# Designing an antibody Fv against the TGS domain of threonine--tRNA ligase

The target is the TGS domain of threonine--tRNA ligase from Acidobacterium capsulatum.

Target sequence: KQIQVTLPDGTVKTFPAGTTPFQVAESISPRLAQAAVVARIQTTQPAAATVTAGSEADSKTASEAAMYSAADPGAPRLVDLSTPLEEDVQLALLT

Starting Fv, numbered sequentially along each chain: VH: QVQLQESGPGLVKPSETLSLTCTVSGFSAEHATIHWVRQAPGKGLEWLGVILGSDYKEYNTPFTSRLTISVDTSKNQFSLKLSSVTAADTAVYYCARERDGALSHWGQGTLVTVSS VL: EIVLTQSPDFQSVTPKEKVTITCRASQSVSSFLHWYQQKPDQSPKLLIKHASTLDSGIPSRFSGSGSGTDFTLTINSLEAEDAATYYCQQDYDSIDTFGQGTKLEIK

Here is the predicted structure of the unmutated complex.
């Protein structure tokens, strides 16, 4: 089974189901794989997280809040870089 | 529109510090990956270094003692400082944004001449 | 340091011909090799990323191939506007490097 991973810049890359955020980072560059520490994912259900943040604020604080949110399937959540991705997601690799 | 624009003095005296700013728009400087590349007149491209977010930096080996790359995310600005310059540092200096591993967007470049 | 050696350094080419430029790495860079075009007095422009993926908006006459140490940029039917200098670049190592460039001119 193949999944589509959408990056923050709108680029869509295709991977086998079970691919981890670390492996996505490796496919982009060795530098990104070394620098990333956590991933933010959201299923590709449209509407729920429509606002891209023009973030001038500390994104670490926002990321912590997202990490502790309920396991709502449509909400953004933080996952470890080793977490297998089984469905289409929007993925941000946080450094 | 993603845009990058280099700015700084066009003339720098030998032994002084070359200081450049790359102002970006159309994306946030926070978590962005920005490279600096230069090109001496009539010559090829030379990679200087990269900053990924605010914490990860890498400099090309000949420049590790003279080069500093930084970011001010509140101003969407990246900076390059190269100390102790000589005529060999005369070049067009570019900043470029990395997306999906490659340098997808480049500034127009700014010529810096090192001369007495 | 990973050295990228391009061939040829210079080529004069007739429109509509097929052009091949090579880039050889001093050690494997896997597929972390990218191609750029630079026209006179302009900034470089990304053509191909990860050896073979055409960047958005780049004409389909451009293609790339290779992995490891040997890479090729091909222009299937040269257009006049393709007169430029072409560079390969690797980001496999923590220090990026560029090839020395290949200049194409129109006969």
């Amino acid at each position: 089974k193949q999944i589509q991973v959408t990056l923050p810049d709108g680029t869509v890359k295709t991977f086998p189901a079970g691919t981890t955020p670390f492996q996505v980072a490796e496919s982009i560059s060795p530098r990104l794989a070394q620098a990333a520490v956590v991933a933010r994912i959201q299923t590709t259900q449209p509407a729920a997280a429509t606002v891209t943040a023009g973030s001038e604020a500390d994104s670490k604080t926002a990321s912590e809040a997202a990490m502790y949110s309920a396991a709502d399937p449509g909400a953004p959540r933080l996952v470890d870089l080793s977490t297998p991705l089984e469905e289409d997601v929007q993925l941000a690799l946080l450094t | 529109q993603v845009q990058l624009q280099e700015s700084g003095p066009g003339l720098v005296k030998p032994s002084e510090t070359l200081s450049l700013t790359c102002t970006v728009s159309g994306f946030s400087a926070e978590h962005a990956t920005i490279h600096w590349v230069r090109q001496a007149p009539g010559k090829g491209l030379e990679w200087l270094g990269v900053i990924l977010g605010s914490d990860y930096k890498e400099y090309n080996t000949p420049f590790t003692s003279r080069l500093t790359i930084s970011v001010d995310t509140s101003k969407n600005q990246f900076s390059l400082k190269l100390s102790s310059v000589t005529a060999a540092d005369t070049a067009v200096y570019y900043c470029a944004r990395e997306r999906d591993g490659a340098l997808s967007h480049w500034g127009q470049g700014t010529l810096v001449t090192v001369s007495s | 340091e990973i050295v990228l050696t391009q061939s040829p350094d210079f080529q004069s080419v007739t429109p509509k011909e097929k052009v091949t430029i090579t880039c050889r790495a001093s050690q494997s860079v896997s597929s972390f090799l990218h191609w750029y075009q630079q026209k006179p007095d302009q900034s470089p422009k990304l053509l191909i990323k990860h050896a073979s993926t055409l960047d958005s908006g780049i004409p389909s006459r451009f293609s790339g191939s290779g992995s490891g140490t040997d890479f090729t940029l091909t222009i299937n039917s040269l257009e006049a506007e393709d007169a430029a200098t072409y560079y390969c670049q690797q980001d496999y190592d923590s220090i990026d490097t560029f090839g020395q460039g290949t200049k194409l001119e129109i006969k």

All structures and binding effects described here are predicted by computation, and none has been measured.

## The light-chain loops and CDR-H3

Problem: What does heavy R99Y with light F32V/D96Y do to the starting design?

Solution: It is expected to hurt greatly. Heavy Arg99 and light Asp96 originally form salt bridges with target Asp9 and Arg31, respectively, while light Phe32 rests on target Ser29 and Pro30. The mutant cannot be placed reliably, so blaming lost charge pairing and packing is an inference.

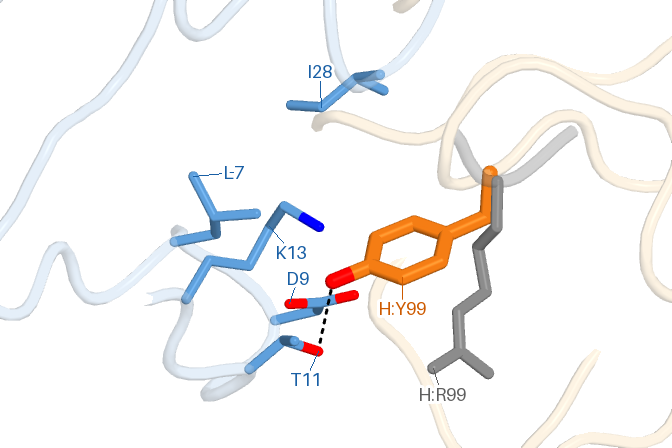
Heavy R99Y near target Asp9 and Thr11, with the old binder overlaid on the new pose (old side chain gray, new orange, target blue). These views use one predicted model apiece and draw its polar contacts as dashes; the text goes by what most predictions agree on, which may be fewer bonds.

Problem: How does heavy D55N with light S30G/D93S fare?

Solution: Little change is expected, and the starting design stays. All three positions are peripheral: heavy Asn55 grazes target Thr95, light 30 still lacks a steady partner, and light 93 still only brushes target Arg31.

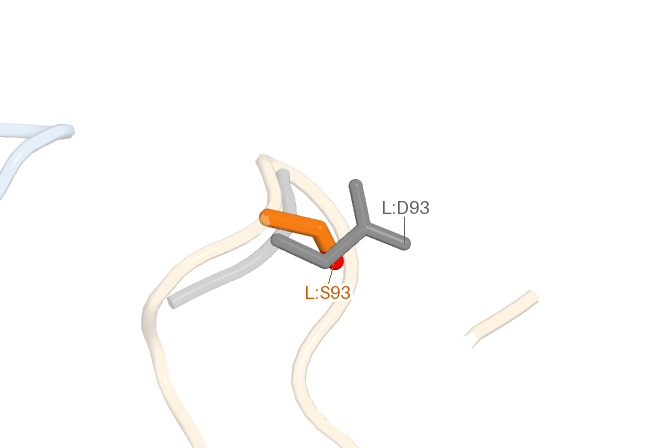
Light D93S, with no target residue close enough to draw.

Problem: What about light S30R/D91N/Y92D?

Solution: This mutant is expected neither to help nor to hurt, and is set aside. Light Arg30 just reaches target Glu26 and Pro30, while light 91 and 92 keep only glancing contacts.

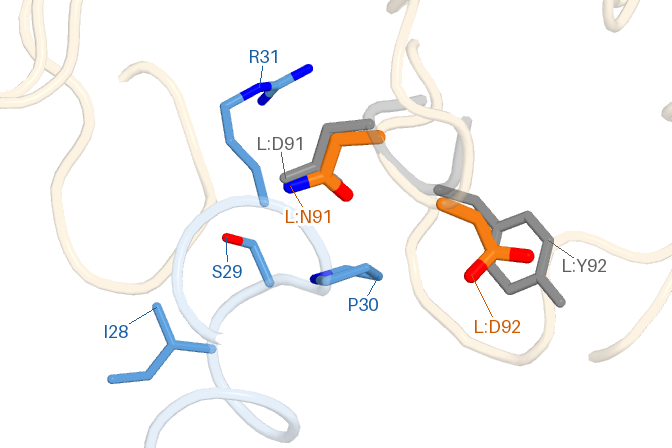
Light D91N/Y92D beside target Ile28 through Arg31.

Problem: What follows from light F32Y/D91Q?

Solution: The pair is expected to help and becomes the working design. Light Tyr32 keeps the ring against target Ser29 and Pro30 and adds a hydrogen bond to the target's Glu26 backbone. Light Gln91 settles against target Ser29, which the shorter aspartate only skims. Better reach may explain the gain, though neither replacement is tested alone.

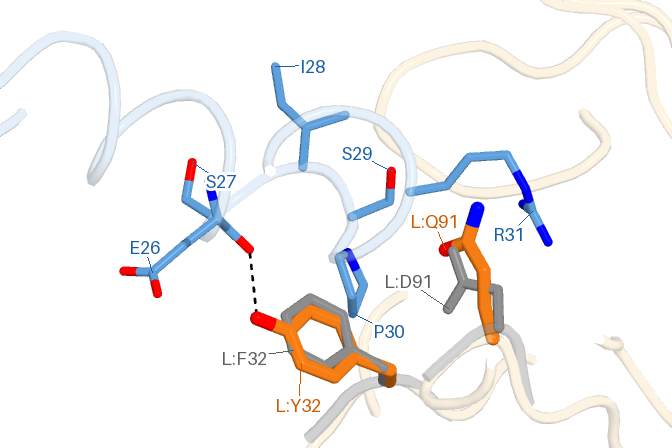
Light F32Y/D91Q beside target Glu26, Ser29 and Pro30.

Problem: How does light Q91N/S94D compare?

Solution: It is expected to hurt and is dropped. Light Asn91 loosens the contact with target Ser29, while light 94 keeps its backbone hydrogen bond with target Arg31. Light His50 also loses its bonds to the backbone of target Ser27 and Ile28.

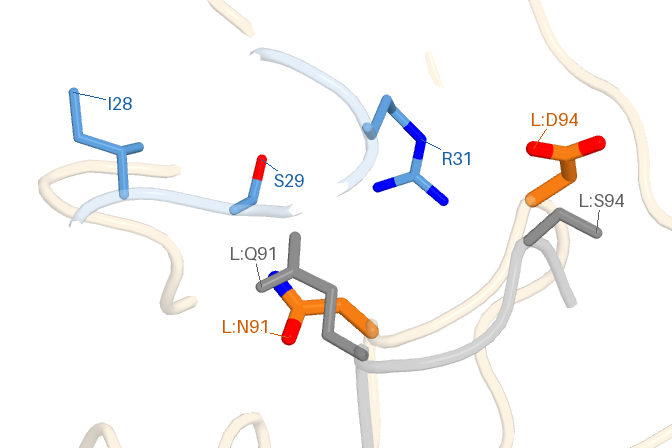
Light Q91N/S94D near target Ile28, Ser29 and Arg31.

## CDR-H2 and its neighbours

Problem: What happens with heavy G53N/E58D and light S94D?

Solution: Together they are expected to help, and all enter the working design. Both heavy positions previously lack steady contacts. Now heavy Asn53 hydrogen-bonds to the target's Leu93 backbone and lies against target Thr95, and heavy Asp58 forms a salt bridge with target Arg31 as heavy Glu98 loses its own. Light 94 keeps its backbone bond.

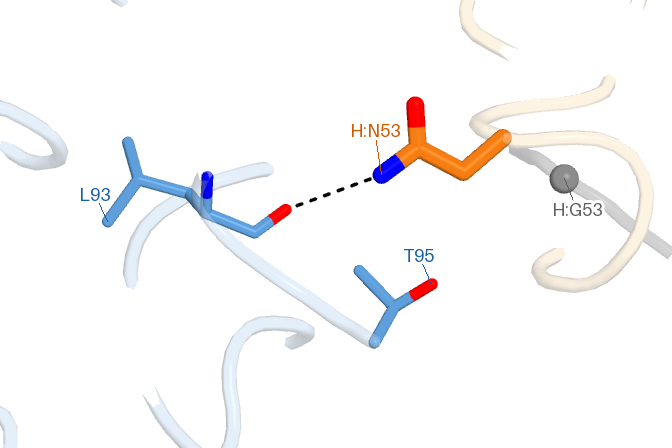
Heavy G53N beside target Leu93 and Thr95.

Problem: What does heavy N53G/D58E with light D93S do?

Solution: This combination is expected to hurt and is not kept. Heavy Gly53 lets go of target Leu93 and Thr95, and heavy Glu58 merely brushes target Arg31, as light 93 does throughout. The salt bridge appears to need the right side-chain length as well as charge.

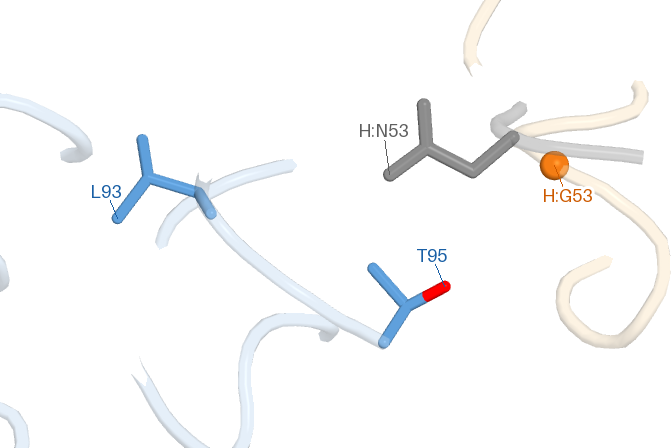
Heavy N53G near target Leu93 and Thr95.

Problem: And heavy D55N/D58T with light H50F?

Solution: These are expected to hurt badly, so the working design stands. Heavy Thr58 gives up the salt bridge to target Arg31. Light Phe50 leans on target Ile28 but cannot make histidine's hydrogen bonds to the backbone. New bonds from heavy Asn55 to target Thr95, and from other acidic residues to target Arg31, apparently fail to compensate.

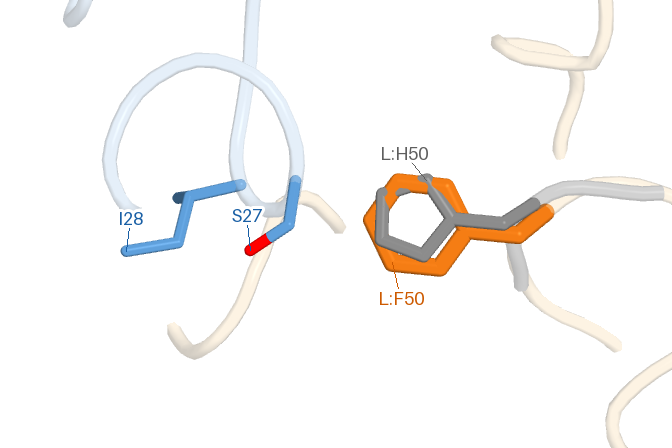
Light H50F beside target Ser27 and Ile28.

Problem: What comes of heavy N53Q/G101F with light Y92M?

Solution: Expected to hurt severely, the mutant is discarded. Beforehand, heavy Asn53 bonds to target Leu93, while heavy Gly101 and light Tyr92 skim target Ile28 and Pro30. Added bulk may interfere, but no dependable model of the complex emerges to show it.

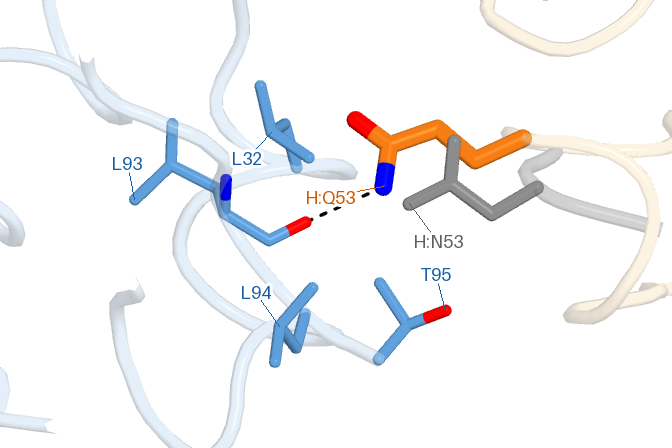
Heavy N53Q near target Leu32, Leu93 and Thr95.

## CDR-H3 and the surrounding loops

Problem: What is the effect of heavy D100Q with light Y32E?

Solution: The pair is expected to hurt greatly and is rejected. It removes the charge that pairs with target Lys13 and the ring covering target Ser29 and Pro30. Light Glu32 might also repel target Glu26, although the mutant's placement is uncertain.

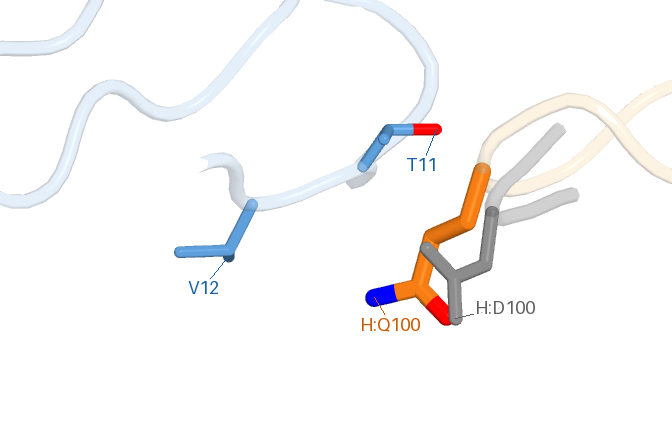
Heavy D100Q near target Thr11 and Val12, with the old binder overlaid on the new pose.

Problem: How about heavy H31M/G101M with light H50G?

Solution: They are expected to hurt sharply and are left out. Heavy Met31 makes only faint contact, and heavy Met101 gains a main-chain bond with target Ile28. However, light Gly50 loses the bonds to target Ser27 and Ile28, and light Tyr32 slips from target Glu26 and Ser29.

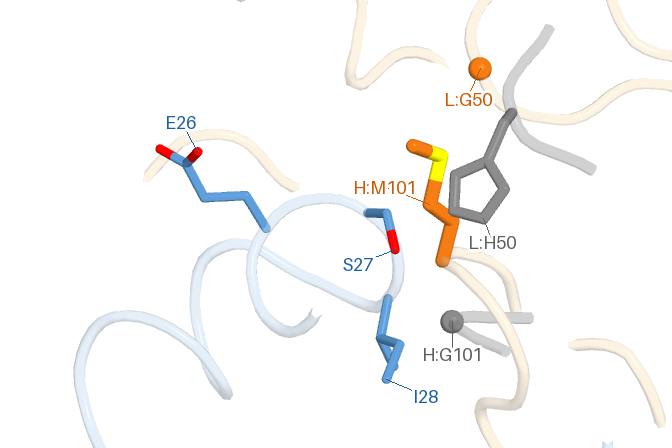
Heavy G101M and light H50G beside target Glu26, Ser27 and Ile28.

Problem: Where does heavy V50W/R99K with light D96Y lead?

Solution: It is expected to hurt a great deal, leaving the working design in place. Heavy Lys99 touches target Asp9 and Thr11 without arginine's salt bridge or hydrogen bond. At target Arg31, heavy Trp50 maintains packing, but light Tyr96 trades a salt bridge for a hydrogen bond. Lost charge pairing is a plausible cause.

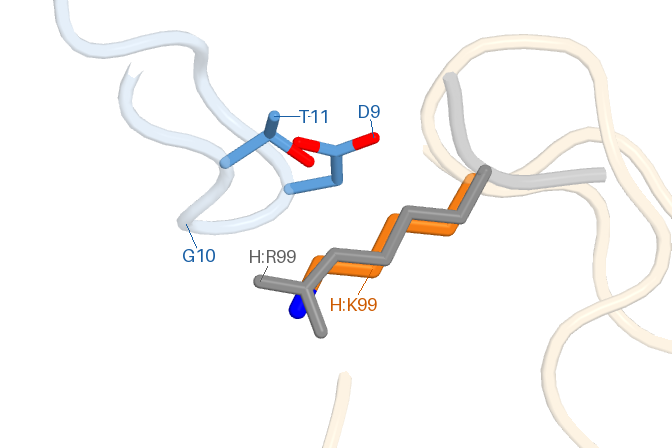
Heavy R99K near target Asp9, Gly10 and Thr11.

Problem: What results from heavy N53G/E98M with light Q91N?

Solution: The set is expected to hurt badly and is dropped. Heavy Gly53 abandons target Leu93 and Thr95, and light Asn91 eases off target Ser29. Heavy 98 has little contact either way, but neighbouring heavy Arg99 loses its salt bridge to target Asp9.

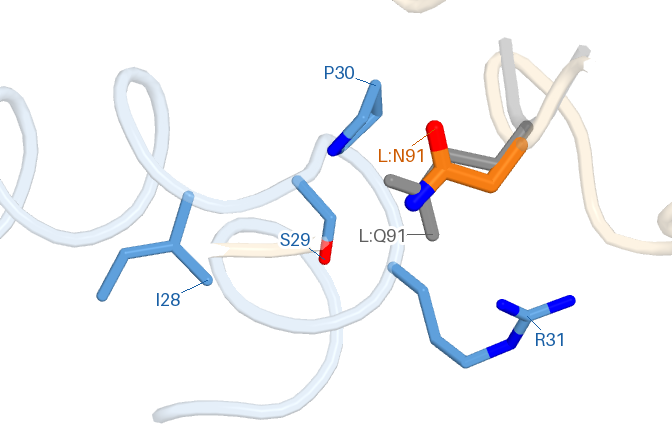
Light Q91N beside target Ile28 through Arg31.

## Packing in CDR-H2 and the light-chain loops

Problem: How does heavy L52I/E98M perform?

Solution: This pair is expected to hurt and is not adopted. Heavy Leu52 contacts target Arg31, Leu32 and Thr95, whereas isoleucine retains only the first. Heavy Met98 remains marginal, while the salt bridge to target Asp9 and light His50's bond to target Ile28 disappear.

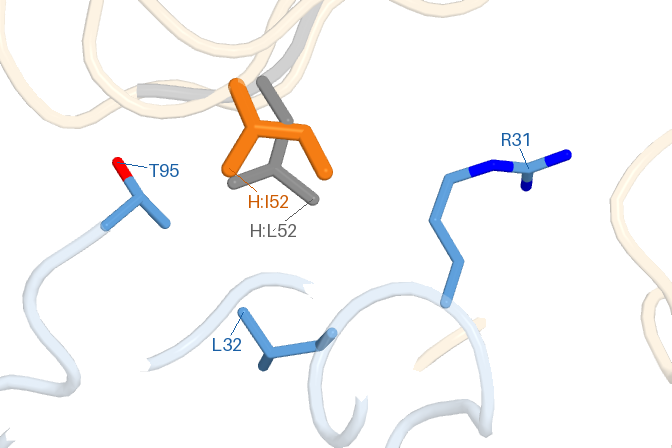
Heavy L52I near target Arg31, Leu32 and Thr95.

Problem: What of heavy H31D/L52T with light Q91N?

Solution: These replacements are expected to hurt severely and are set aside. Heavy 31 has no steady partner either way, and the smaller heavy Thr52 only grazes target Arg31. Light Asn91 again loosens from target Ser29, and light His50 loses its bonds to the target backbone.

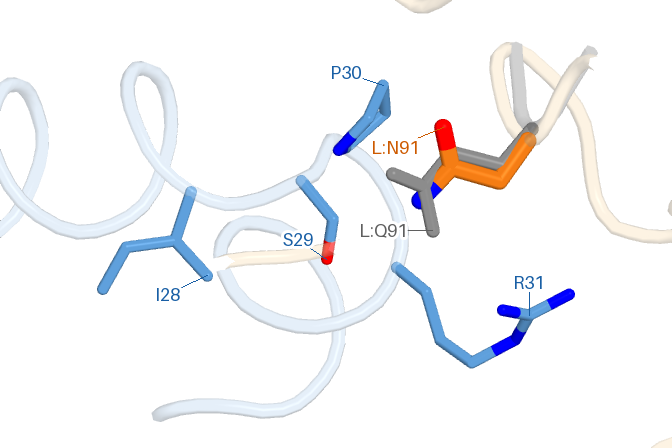
Light Q91N near target Ser29 and Pro30.

Problem: What does heavy N53L with light Y32F change?

Solution: It is expected to make little difference, so the working design remains. The hydrogen bonds to target Leu93 and Glu26 vanish, but heavy Leu53 still meets target Thr95, and light Phe32 covers target Ile28 through Pro30. Packing may matter more than those bonds.

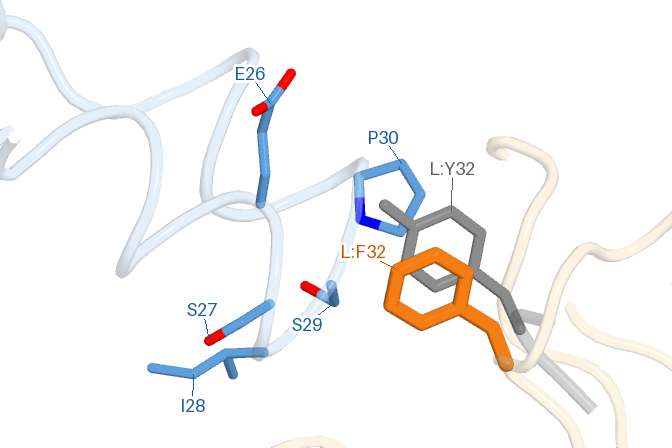
Light Y32F beside target Glu26 through Pro30.

Problem: How does heavy L52I/S54T/Y56F fare?

Solution: It is expected to help slightly and becomes the working design. Heavy Ile52 narrows its contacts to target Arg31, heavy Thr54 stays unengaged, and heavy Phe56 preserves tyrosine's packing against target Arg31 and Ala35. Heavy framework Trp47 now also meets that arginine, but it does so in the L52I/E98M mutant too, so the contacts do not clearly explain the gain.

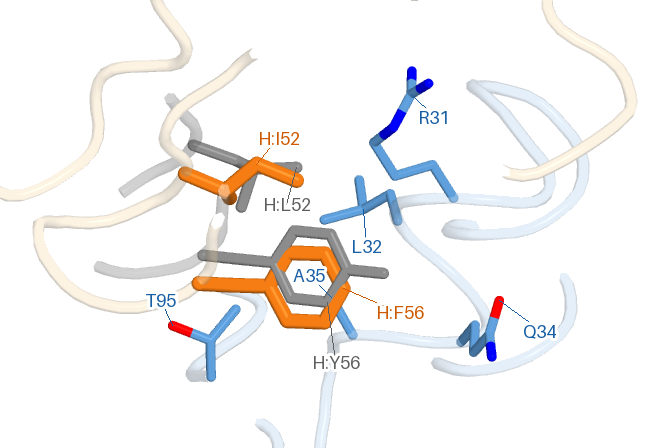
Heavy L52I/Y56F near target Arg31, Leu32 and Ala35.

## The whole interface

The best design carries heavy L52I/G53N/S54T/Y56F/E58D and light F32Y/D91Q/S94D, which together are expected to help greatly relative to the start.

Final sequence: VH: QVQLQESGPGLVKPSETLSLTCTVSGFSAEHATIHWVRQAPGKGLEWLGVIINTDFKDYNTPFTSRLTISVDTSKNQFSLKLSSVTAADTAVYYCARERDGALSHWGQGTLVTVSS VL: EIVLTQSPDFQSVTPKEKVTITCRASQSVSSYLHWYQQKPDQSPKLLIKHASTLDSGIPSRFSGSGSGTDFTLTINSLEAEDAATYYCQQQYDDIDTFGQGTKLEIK

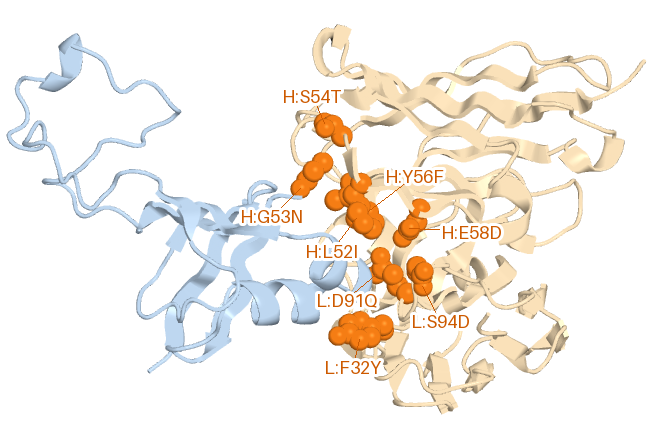
The final complex, with the target pale blue, the binder pale orange and the changed side chains as orange spheres.

The predictions favor surrounding target Arg31 with both charge and packing: aspartates at heavy 58 and light 96, and nonpolar or aromatic side chains at heavy 47, 50, 52 and 56. Along target Glu26 to Pro30, they favor an aromatic ring at light 32, glutamine at light 91, and histidine at light 50 to bond with the backbone. Heavy Arg99 suits target Asp9 and Thr11, heavy Asp100 suits target Lys13, and either asparagine or leucine at heavy 53 reaches target Thr95.

Because replacements always come in groups, these preferences are inferences. They argue against neutralizing those charged binder residues, replacing light His50, removing the ring at light 32, shortening light Gln91, or placing threonine at heavy 52, glycine at heavy 53 or methionine at heavy 98.